# Side-chain substitutions in a nanobody against a Brevibacillus CbrC family protein

The target, a CbrC family protein from Brevibacillus: MNNLPIFKYQPNVYNIGVFKKVPVQNCSICNKETDYIYMGPFYSIDEVENVCPWCIYEGTATKQHNGVLQAAVEYKDKLLSMTYDDESNEYMYFMGYDEVEQFEDDKLVELLFRTPGYISWQEPQWLSHCDEFCAFIGYVNKSELSAMKIDLRDEELLTIKKNYGIDTLDQVSEDSGIYLFQCINCGQHRIHIDHT

The starting nanobody, numbered sequentially along its chain: QVQLQESGGGLVQAGGSLRLSCAASGRTYILNFMGWFRQAPGKEREFVAAVMLIDGNTYYADSVKGRFTISRDNAKNTVFLQMNSLKPEDTAVYYCAGLRPLYGGSEGAFSVYWGKGTQVTVSS

The two are predicted to dock like this:
Amino acid sequence: MNNLPIFKYQPNVYNIGVFKKVPVQNCSICNKETDYIYMGPFYSIDEVENVCPWCIYEGTATKQHNGVLQAAVEYKDKLLSMTYDDESNEYMYFMGYDEVEQFEDDKLVELLFRTPGYISWQEPQWLSHCDEFCAFIGYVNKSELSAMKIDLRDEELLTIKKNYGIDTLDQVSEDSGIYLFQCINCGQHRIHIDHT
Amino acid sequence: QVQLQESGGGLVQAGGSLRLSCAASGRTYILNFMGWFRQAPGKEREFVAAVMLIDGNTYYADSVKGRFTISRDNAKNTVFLQMNSLKPEDTAVYYCAGLRPLYGGSEGAFSVYWGKGTQVTVSS
């Protein structure tokens, strides 16, 4: 059993299957044996597969393939968006109409290049709270959220109403994915939902 | 690397039911989703239903919501499509699909593993 890295913003990554236990094989990046492979998003012009947890954690996979692990990210009260540009054949980040070419915030660098993304039906969005990136907790449905006794605060309910046009979680379809986040500073839960 | 085999198609009267099955074999652990698409003569292949294998959440096209149910047998890499209240509009070849996420590459590049398809015909 190999020692496995722990991810600040993805603490449950092995339990929820973003790294999937598989028959032993060689990591495509470091050529060492691994019994876990990365199943989450990897945005690169290269086709990438069979990446071990350490090559995500250390940023060697994203460096080797000039890749990123997150799509949209809540950052500084705005949305940092990722777009594939056909003409330059590369992935680019924008804050509004302004391209972001350099990433000097260590937390943002950790999130974009060294943190596993989560698997989603539609484009993922990484949530923030208290001037910090949230931790991705996992995949839930409405009954699981209730069983966990998670009460969304009024500010989050207002945000959900603004973003999805719903007043309560009872209006969420049973076939919608619920992506659960938690603020690492205050413990408030936040959610992201696929559009229907 | 991944092989998909459909079964359960056939001829049914409007209002009737059919259950489709799809068995996956090979390197099935690389799949994030399994699902169903369909193609009527002269039309584009369209999405019907999918299940996200990591959490079991299901997704449906609007035209089949409430009538079709996708489910799976986790132990055998098999998905099912229960089709109720069938309409003549549901007549098509139904394809099982396995989706492996490919991120990056040229526009539109992704790994989709297709079954051979099974005919469903709904008579009025």

All structures and effects on binding described here are computed estimates that have not been tested by experiment.

## 1. R27Y

The variant carrying R27Y, in the binder's CDR1, ranked far worse than the starting design. The arginine had only grazed target N50, yet with tyrosine in its place the nanobody could not be reliably positioned on the target. So faint a contact did not explain so large a drop.

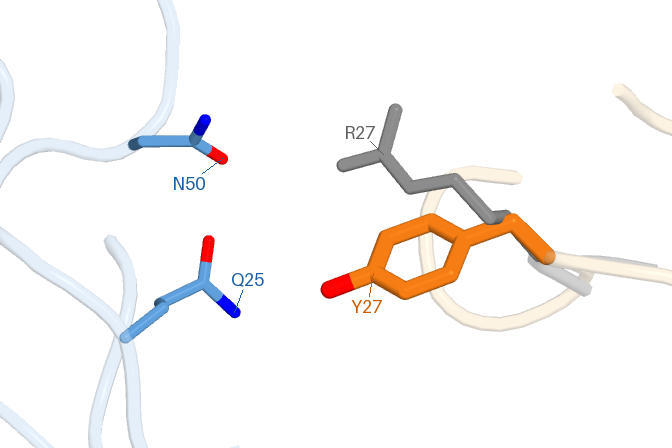
R27Y laid onto the earlier design's pose near Q25 and N50, with the old side chain in gray, the new one in orange and target residues in blue. The close-ups each come from a single predicted structure, whose polar contacts are dashed; the description keeps to bonds found in a majority of the models.

## 2. D55S

D55S in CDR2 ranked better than the starting design and became the running best. Both aspartate and serine rested against target Y139. With the contact unchanged, the gain may have come from removing a charge that was costly to shield from water beside an aromatic ring.

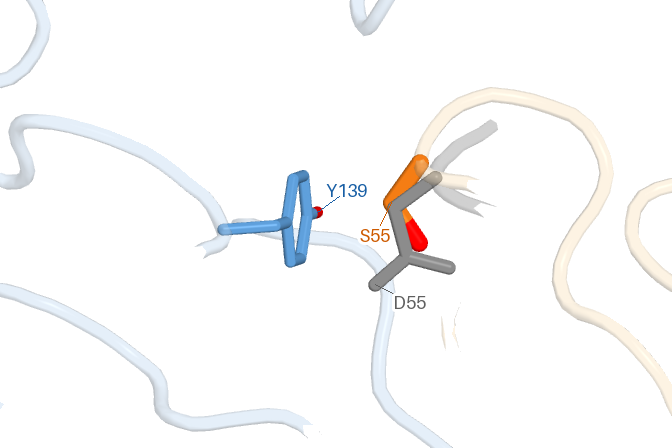
D55S and target Y139.

## 3. I30N

With I30N in CDR1, the design ranked worse, and isoleucine was retained. Either side chain merely brushed target M39. A nonpolar residue may have suited the neighboring methionine or supported the loop, but the contacts left the cause open.

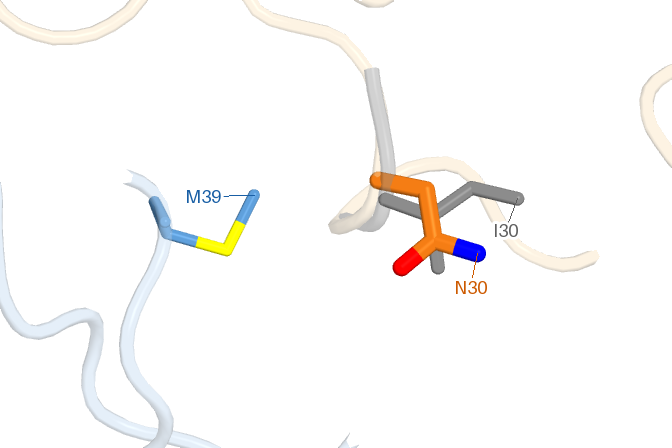
I30N and target M39.

## 4. F33Q

The CDR1 substitution F33Q ranked far worse than the running best. Phenylalanine had lain against target I119 and W121, whereas glutamine kept only W121. Binder M52 also lost target Y139, although binder Y59 gained a hydrogen bond to target D194. A flexible, polar amide was probably a poor replacement for a ring on this hydrophobic patch.

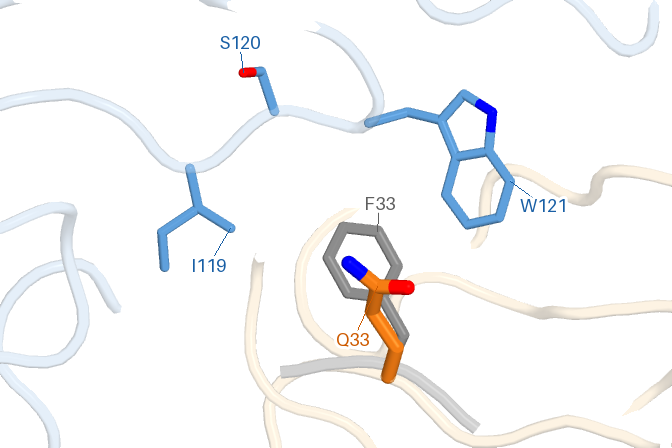
F33Q with target I119, S120 and W121.

## 5. S55P

Changing the new CDR2 serine to proline, S55P, gave a variant that ranked worse, so serine stayed. Proline still met target Y139, but the surrounding contacts changed. Binder I54 traded target I119 for I16, binder M52 left target S120, and target K20 lost its packing with binder Y29 while gaining a hydrogen bond to the backbone of binder L31. Proline's constrained backbone may have reshaped the loop unfavorably.

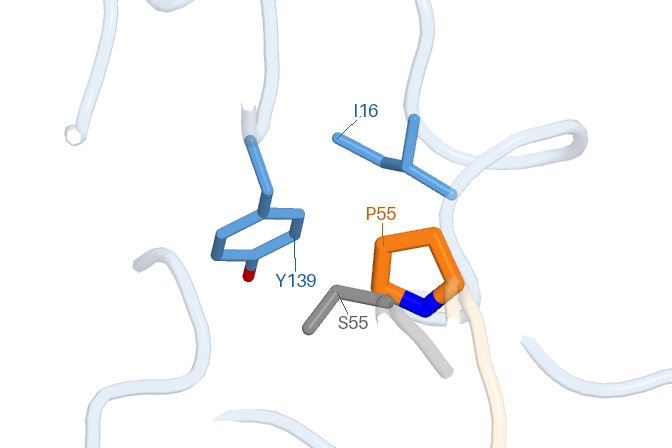
S55P with target I16 and Y139.

## 6. N57H

N57H in CDR2 ranked better and joined D55S in the running best. Asparagine had leaned on target G177. Histidine kept that contact, reached target Y139 and formed a hydrogen bond to the backbone of target V140. Its ring offered both a flat packing surface and hydrogen-bonding nitrogens, a likely advantage where an aromatic side chain lay beside an accessible backbone.

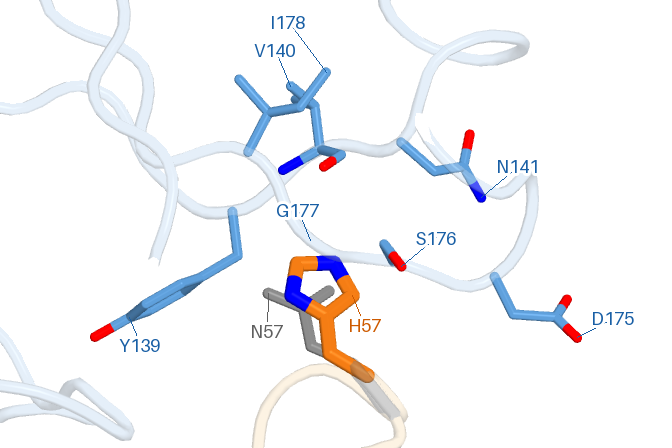
N57H among target residues including Y139, V140 and G177.

## 7. Y59I

The ranking was essentially unchanged by Y59I in CDR2, and tyrosine was kept. Isoleucine took over the contact with target W121, while binder I54 picked up target I16, G17 and V18. A sizable aliphatic side chain could apparently stand in for the ring against this tryptophan.

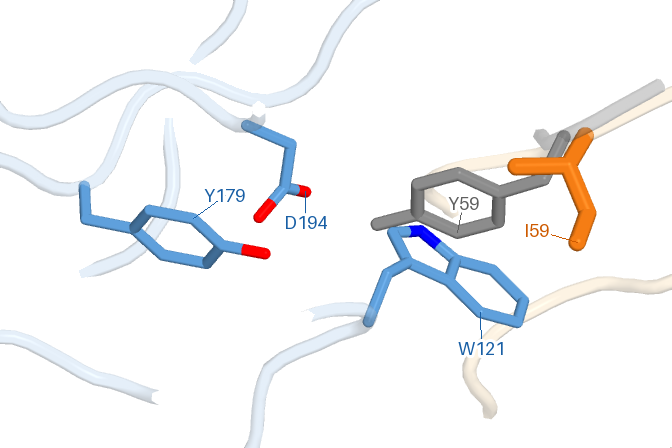
Y59I with target W121, Y179 and D194.

## 8. Y59V, R100P, G104R and G105T

This variant combined Y59V in CDR2 with R100P, G104R and G105T in CDR3. It ranked worse, and none of the four was kept.

Valine still met target W121, but proline gave up the salt bridge from binder R100 to target E49. The backbone of binder G105 had hydrogen-bonded to the target's S44 backbone and to its Y91, whereas threonine only skimmed target Y84 and Y91. Position 104 made glancing contacts before and after. Binder H57 also lost its bond to target V140. The missing polar interactions plausibly mattered, though no single substitution could be blamed.

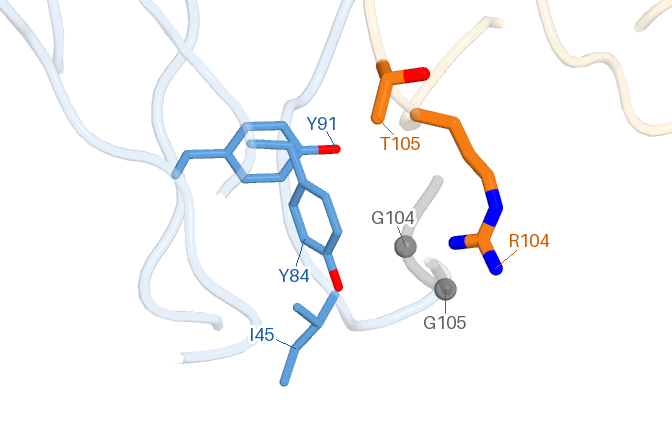
G104R and G105T near target I45, Y84 and Y91, with the old binder laid onto the new pose.

## 9. R27N

R27N in CDR1 ranked about level with the running best and was not adopted. Arginine had lightly touched target Q25, E49 and N50, while asparagine found no lasting partner. Elsewhere, binder H57 gained packing against target V140 and binder Y103 lost target G40. At this stage, the positive charge at position 27 seemed dispensable.

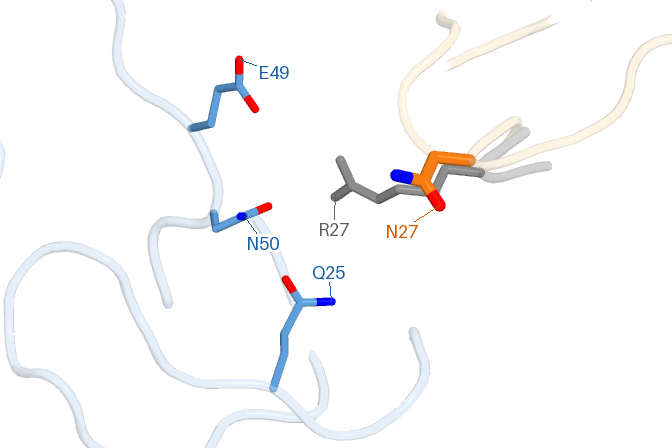
R27N with target Q25, E49 and N50.

## 10. I54P, R100K, L102G and S111Y

I54P in CDR2 came together with R100K, L102G and S111Y in CDR3. The variant ranked better, and all four were carried forward.

The nanobody settled into a different pose. Where binder R100 had paired with target E49, lysine formed salt bridges with both E47 and E49. Binder I54 had rested on target I119 and Y139, but proline only brushed I16, G17 and I119. Binder positions 102 and 111, previously without stable contacts, now lightly touched the target, G102 along the stretch from M39 to F42 and Y111 at W121.

Binder F33, H57 and P101 gained packing against target S120, V140 and M39, respectively, while binder Y103 left target G40, P41 and F42. Better charge pairing and a reseated CDR3 may both have helped, but the contributions could not be separated.

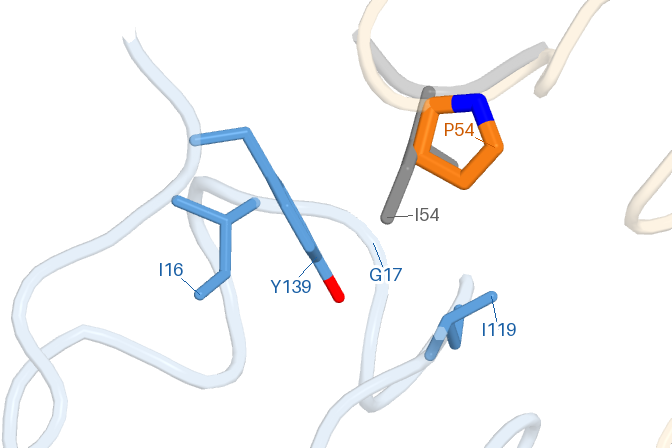
I54P with target I16, G17, I119 and Y139.

## 11. K100T

With K100T in CDR3, the design ranked far worse, and lysine stayed. The salt bridges to target E47 and E49 vanished, threonine made no persistent contact, and the pose moved. A short, neutral side chain could neither reach nor balance the glutamates, which suggested that this charge pairing helped hold the nanobody in place.

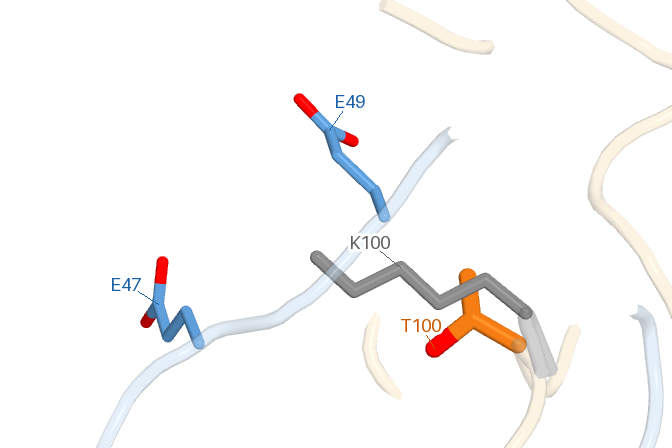
K100T with target E47 and E49.

## 12. G105D

The CDR3 variant G105D ranked far worse and was set aside. In the running best, glycine made backbone-to-backbone hydrogen bonds with target S120 and W121. Aspartate merely grazed target Y84, and neighboring binder S106 lost its hold on W121. A new bond from the backbone of binder G104 to target Y91 did not compensate. Glycine's small size and conformational freedom probably allowed the two backbones to meet.

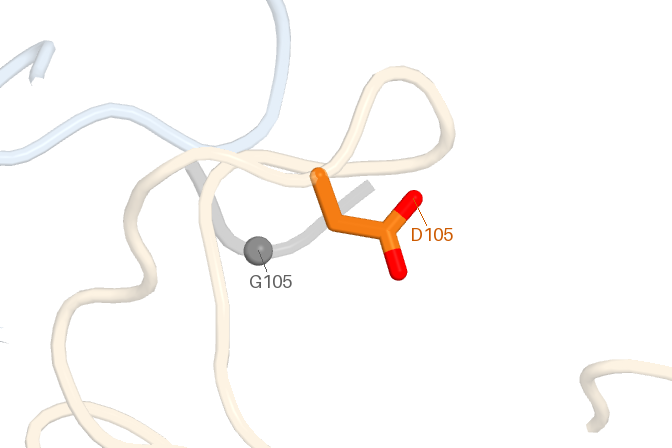
G105D, with the old binder laid onto the new pose and no target residue close enough to be drawn.

## 13. S106V

S106V, also in CDR3, ranked far worse than the running best. Serine had nestled against target W121 and hydrogen-bonded to its backbone through both its own backbone and its hydroxyl. Valine made no lasting contact. Binder G105 also lost its bond to target W121, and binder K100 its salt bridge to target E47. Although valine is more hydrophobic, it lacks the hydroxyl, and its branching may have obstructed the close approach.

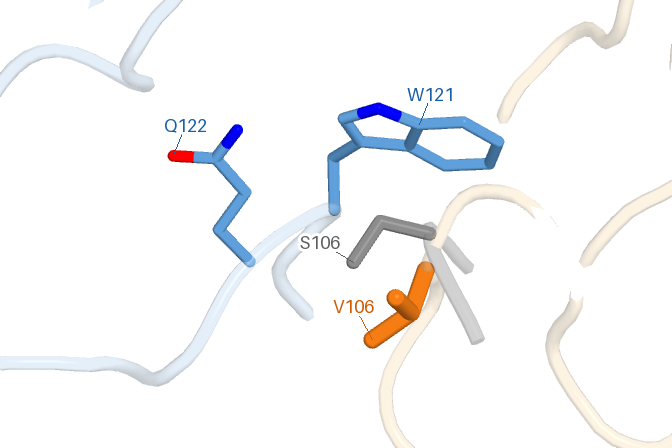
S106V with target W121 and Q122.

## 14. Y59T

The design ranked worse with Y59T in CDR2, so tyrosine remained. Threonine kept target W121 and added D175, and binder H57 gained hydrogen bonds to target W121 and the S176 backbone. However, binder F47, H57 and F33 lost their packing against target W121, Y139 and S120, respectively. Given that isoleucine had been tolerated, threonine was probably too small or too polar to maintain the cluster around the tryptophan.

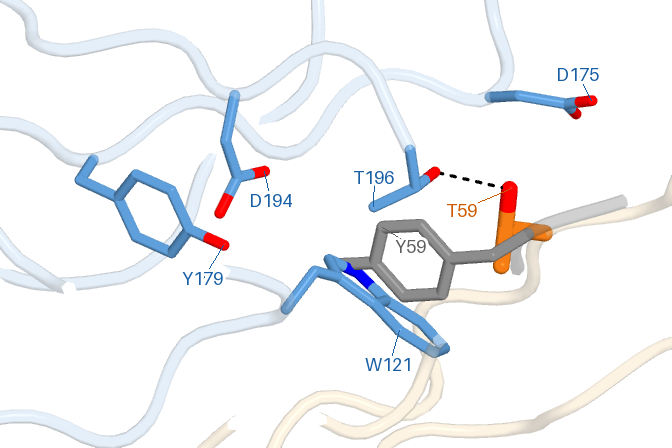
Y59T among target residues including W121, D175 and D194.

## 15. L99D, P101G, Y103R and S106P

The CDR3 substitutions L99D, P101G, Y103R and S106P together ranked far worse, and all were dropped. Position 99 had no stable target contact in either form, and position 103 gained only a faint one with target F42. Glycine at 101 gave up proline's packing against target M39. Proline at 106, which has neither a backbone NH nor a hydroxyl, lost serine's hydrogen bonds to target W121. That loss echoed S106V, but the other changes could also have disturbed the loop.

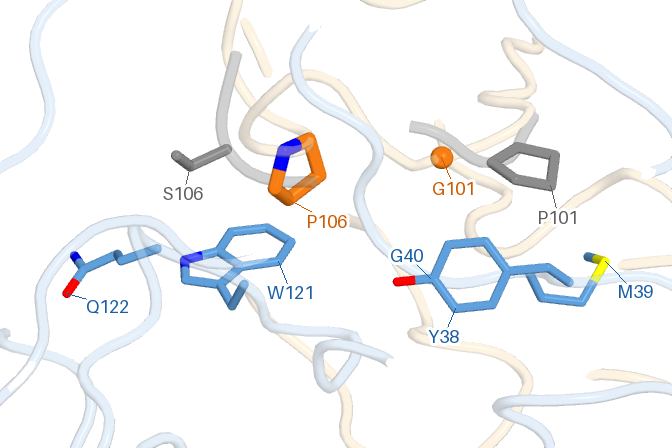
S106P and P101G among target residues including M39, G40 and W121.

## 16. Y59E

Y59E in CDR2 ranked far worse and was not kept. Glutamate still lay against target W121, but it brought a negative charge close to target D194. Binder F47 and S106 stopped packing against W121, although binder M52 gained that contact and binder Y103 reached target Y43 and Q122. Charge repulsion, added to the loss of hydrophobic surface, was a likely reason why glutamate fell further than threonine had.

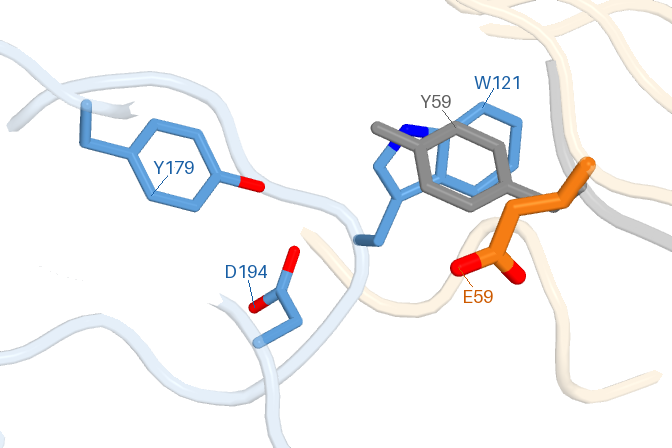
Y59E with target W121, Y179 and D194.

## 17. G102R

The variant with G102R in CDR3 ranked far worse, leaving glycine in place. Glycine had skimmed the target from M39 to F42, whereas arginine found no stable partner and the nanobody shifted. Binder F47 moved from target W121 to T196, and binder R27 lost a hydrogen bond to target N50, while binder H57 gained one to target E144. This pose may have left no room for a long side chain at position 102.

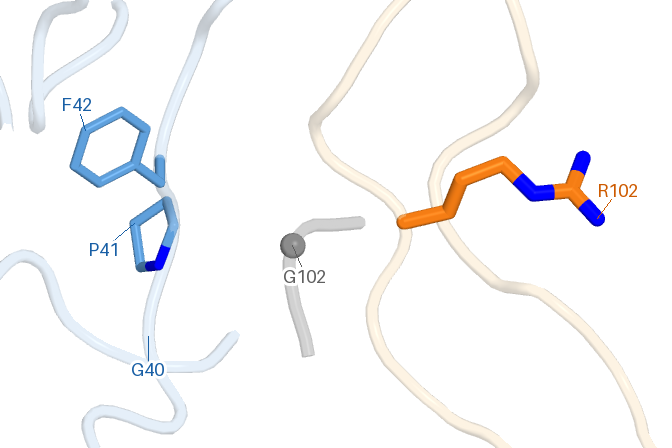
G102R with target G40, P41 and F42.

## 18. R27Y

Introduced into the current running best, the CDR1 substitution R27Y ranked worse, and arginine was retained. The hydrogen bond from arginine to target N50 was exchanged for one from tyrosine to target Q25. The penalty was milder than in the starting design. Since asparagine had been tolerated earlier, the bulky ring was a more plausible cause than the lost charge, though the contacts did not settle this.

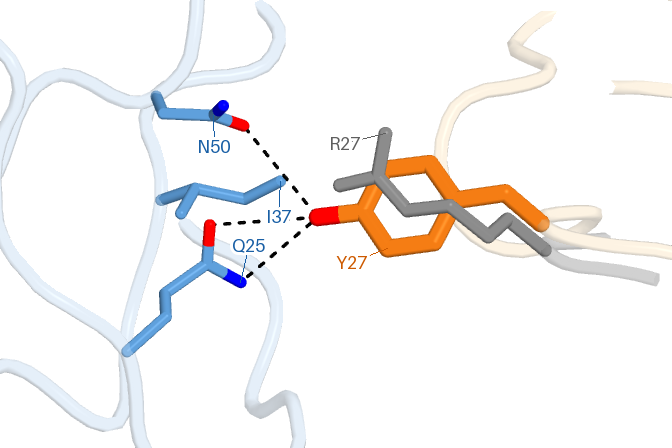
R27Y with target Q25, I37 and N50.

## The final design and what the target favors

The best design overall was the tenth variant, carrying I54P, D55S, N57H, R100K, L102G and S111Y. It ranked far better than the start, and its interface was modeled with confidence.

Its sequence: QVQLQESGGGLVQAGGSLRLSCAASGRTYILNFMGWFRQAPGKEREFVAAVMLPSGHTYYADSVKGRFTISRDNAKNTVFLQMNSLKPEDTAVYYCAGLKPGYGGSEGAFYVYWGKGTQVTVSS

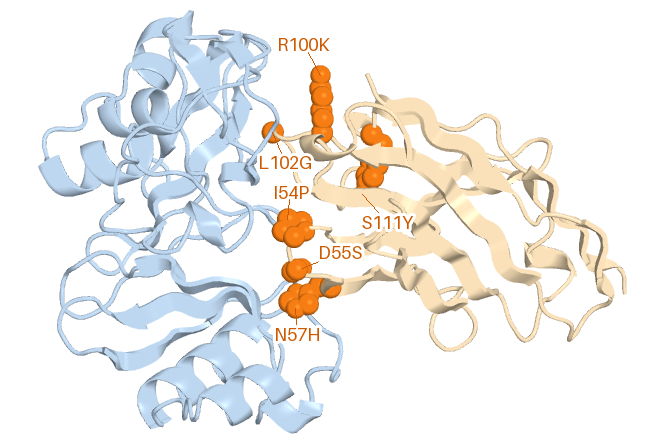
The whole final complex, with the target in pale blue, the binder in pale orange and the side chains that differ from the start as orange spheres.

The predictions favored an interface centered on target W121, surrounded by binder F33, F47, A50 and Y59. They favored phenylalanine over a polar residue at 33, and a large, hydrophobic side chain at 59, where isoleucine matched tyrosine. Binder G105 and S106 bonded to the target backbone at S120 and W121, a fit that appeared to need glycine followed by a small hydroxyl-bearing residue.

Around target Y139, where binder M52 also rested, the models preferred a small, neutral serine at 55 and a histidine at 57. Target E47 and E49 called for a long, positively charged side chain at binder position 100. Binder Y29 covered target K20, V22 and P23, while binder N32 and P101 met target M39, though none of these three binder residues was varied alone.

The predictions argued against small polar or acidic residues at binder position 59, especially a negative charge near target D194. They also disfavored larger side chains in place of G102, G105 or S106, loss of the charge at 100, proline at 55, asparagine at 30 and tyrosine at 27.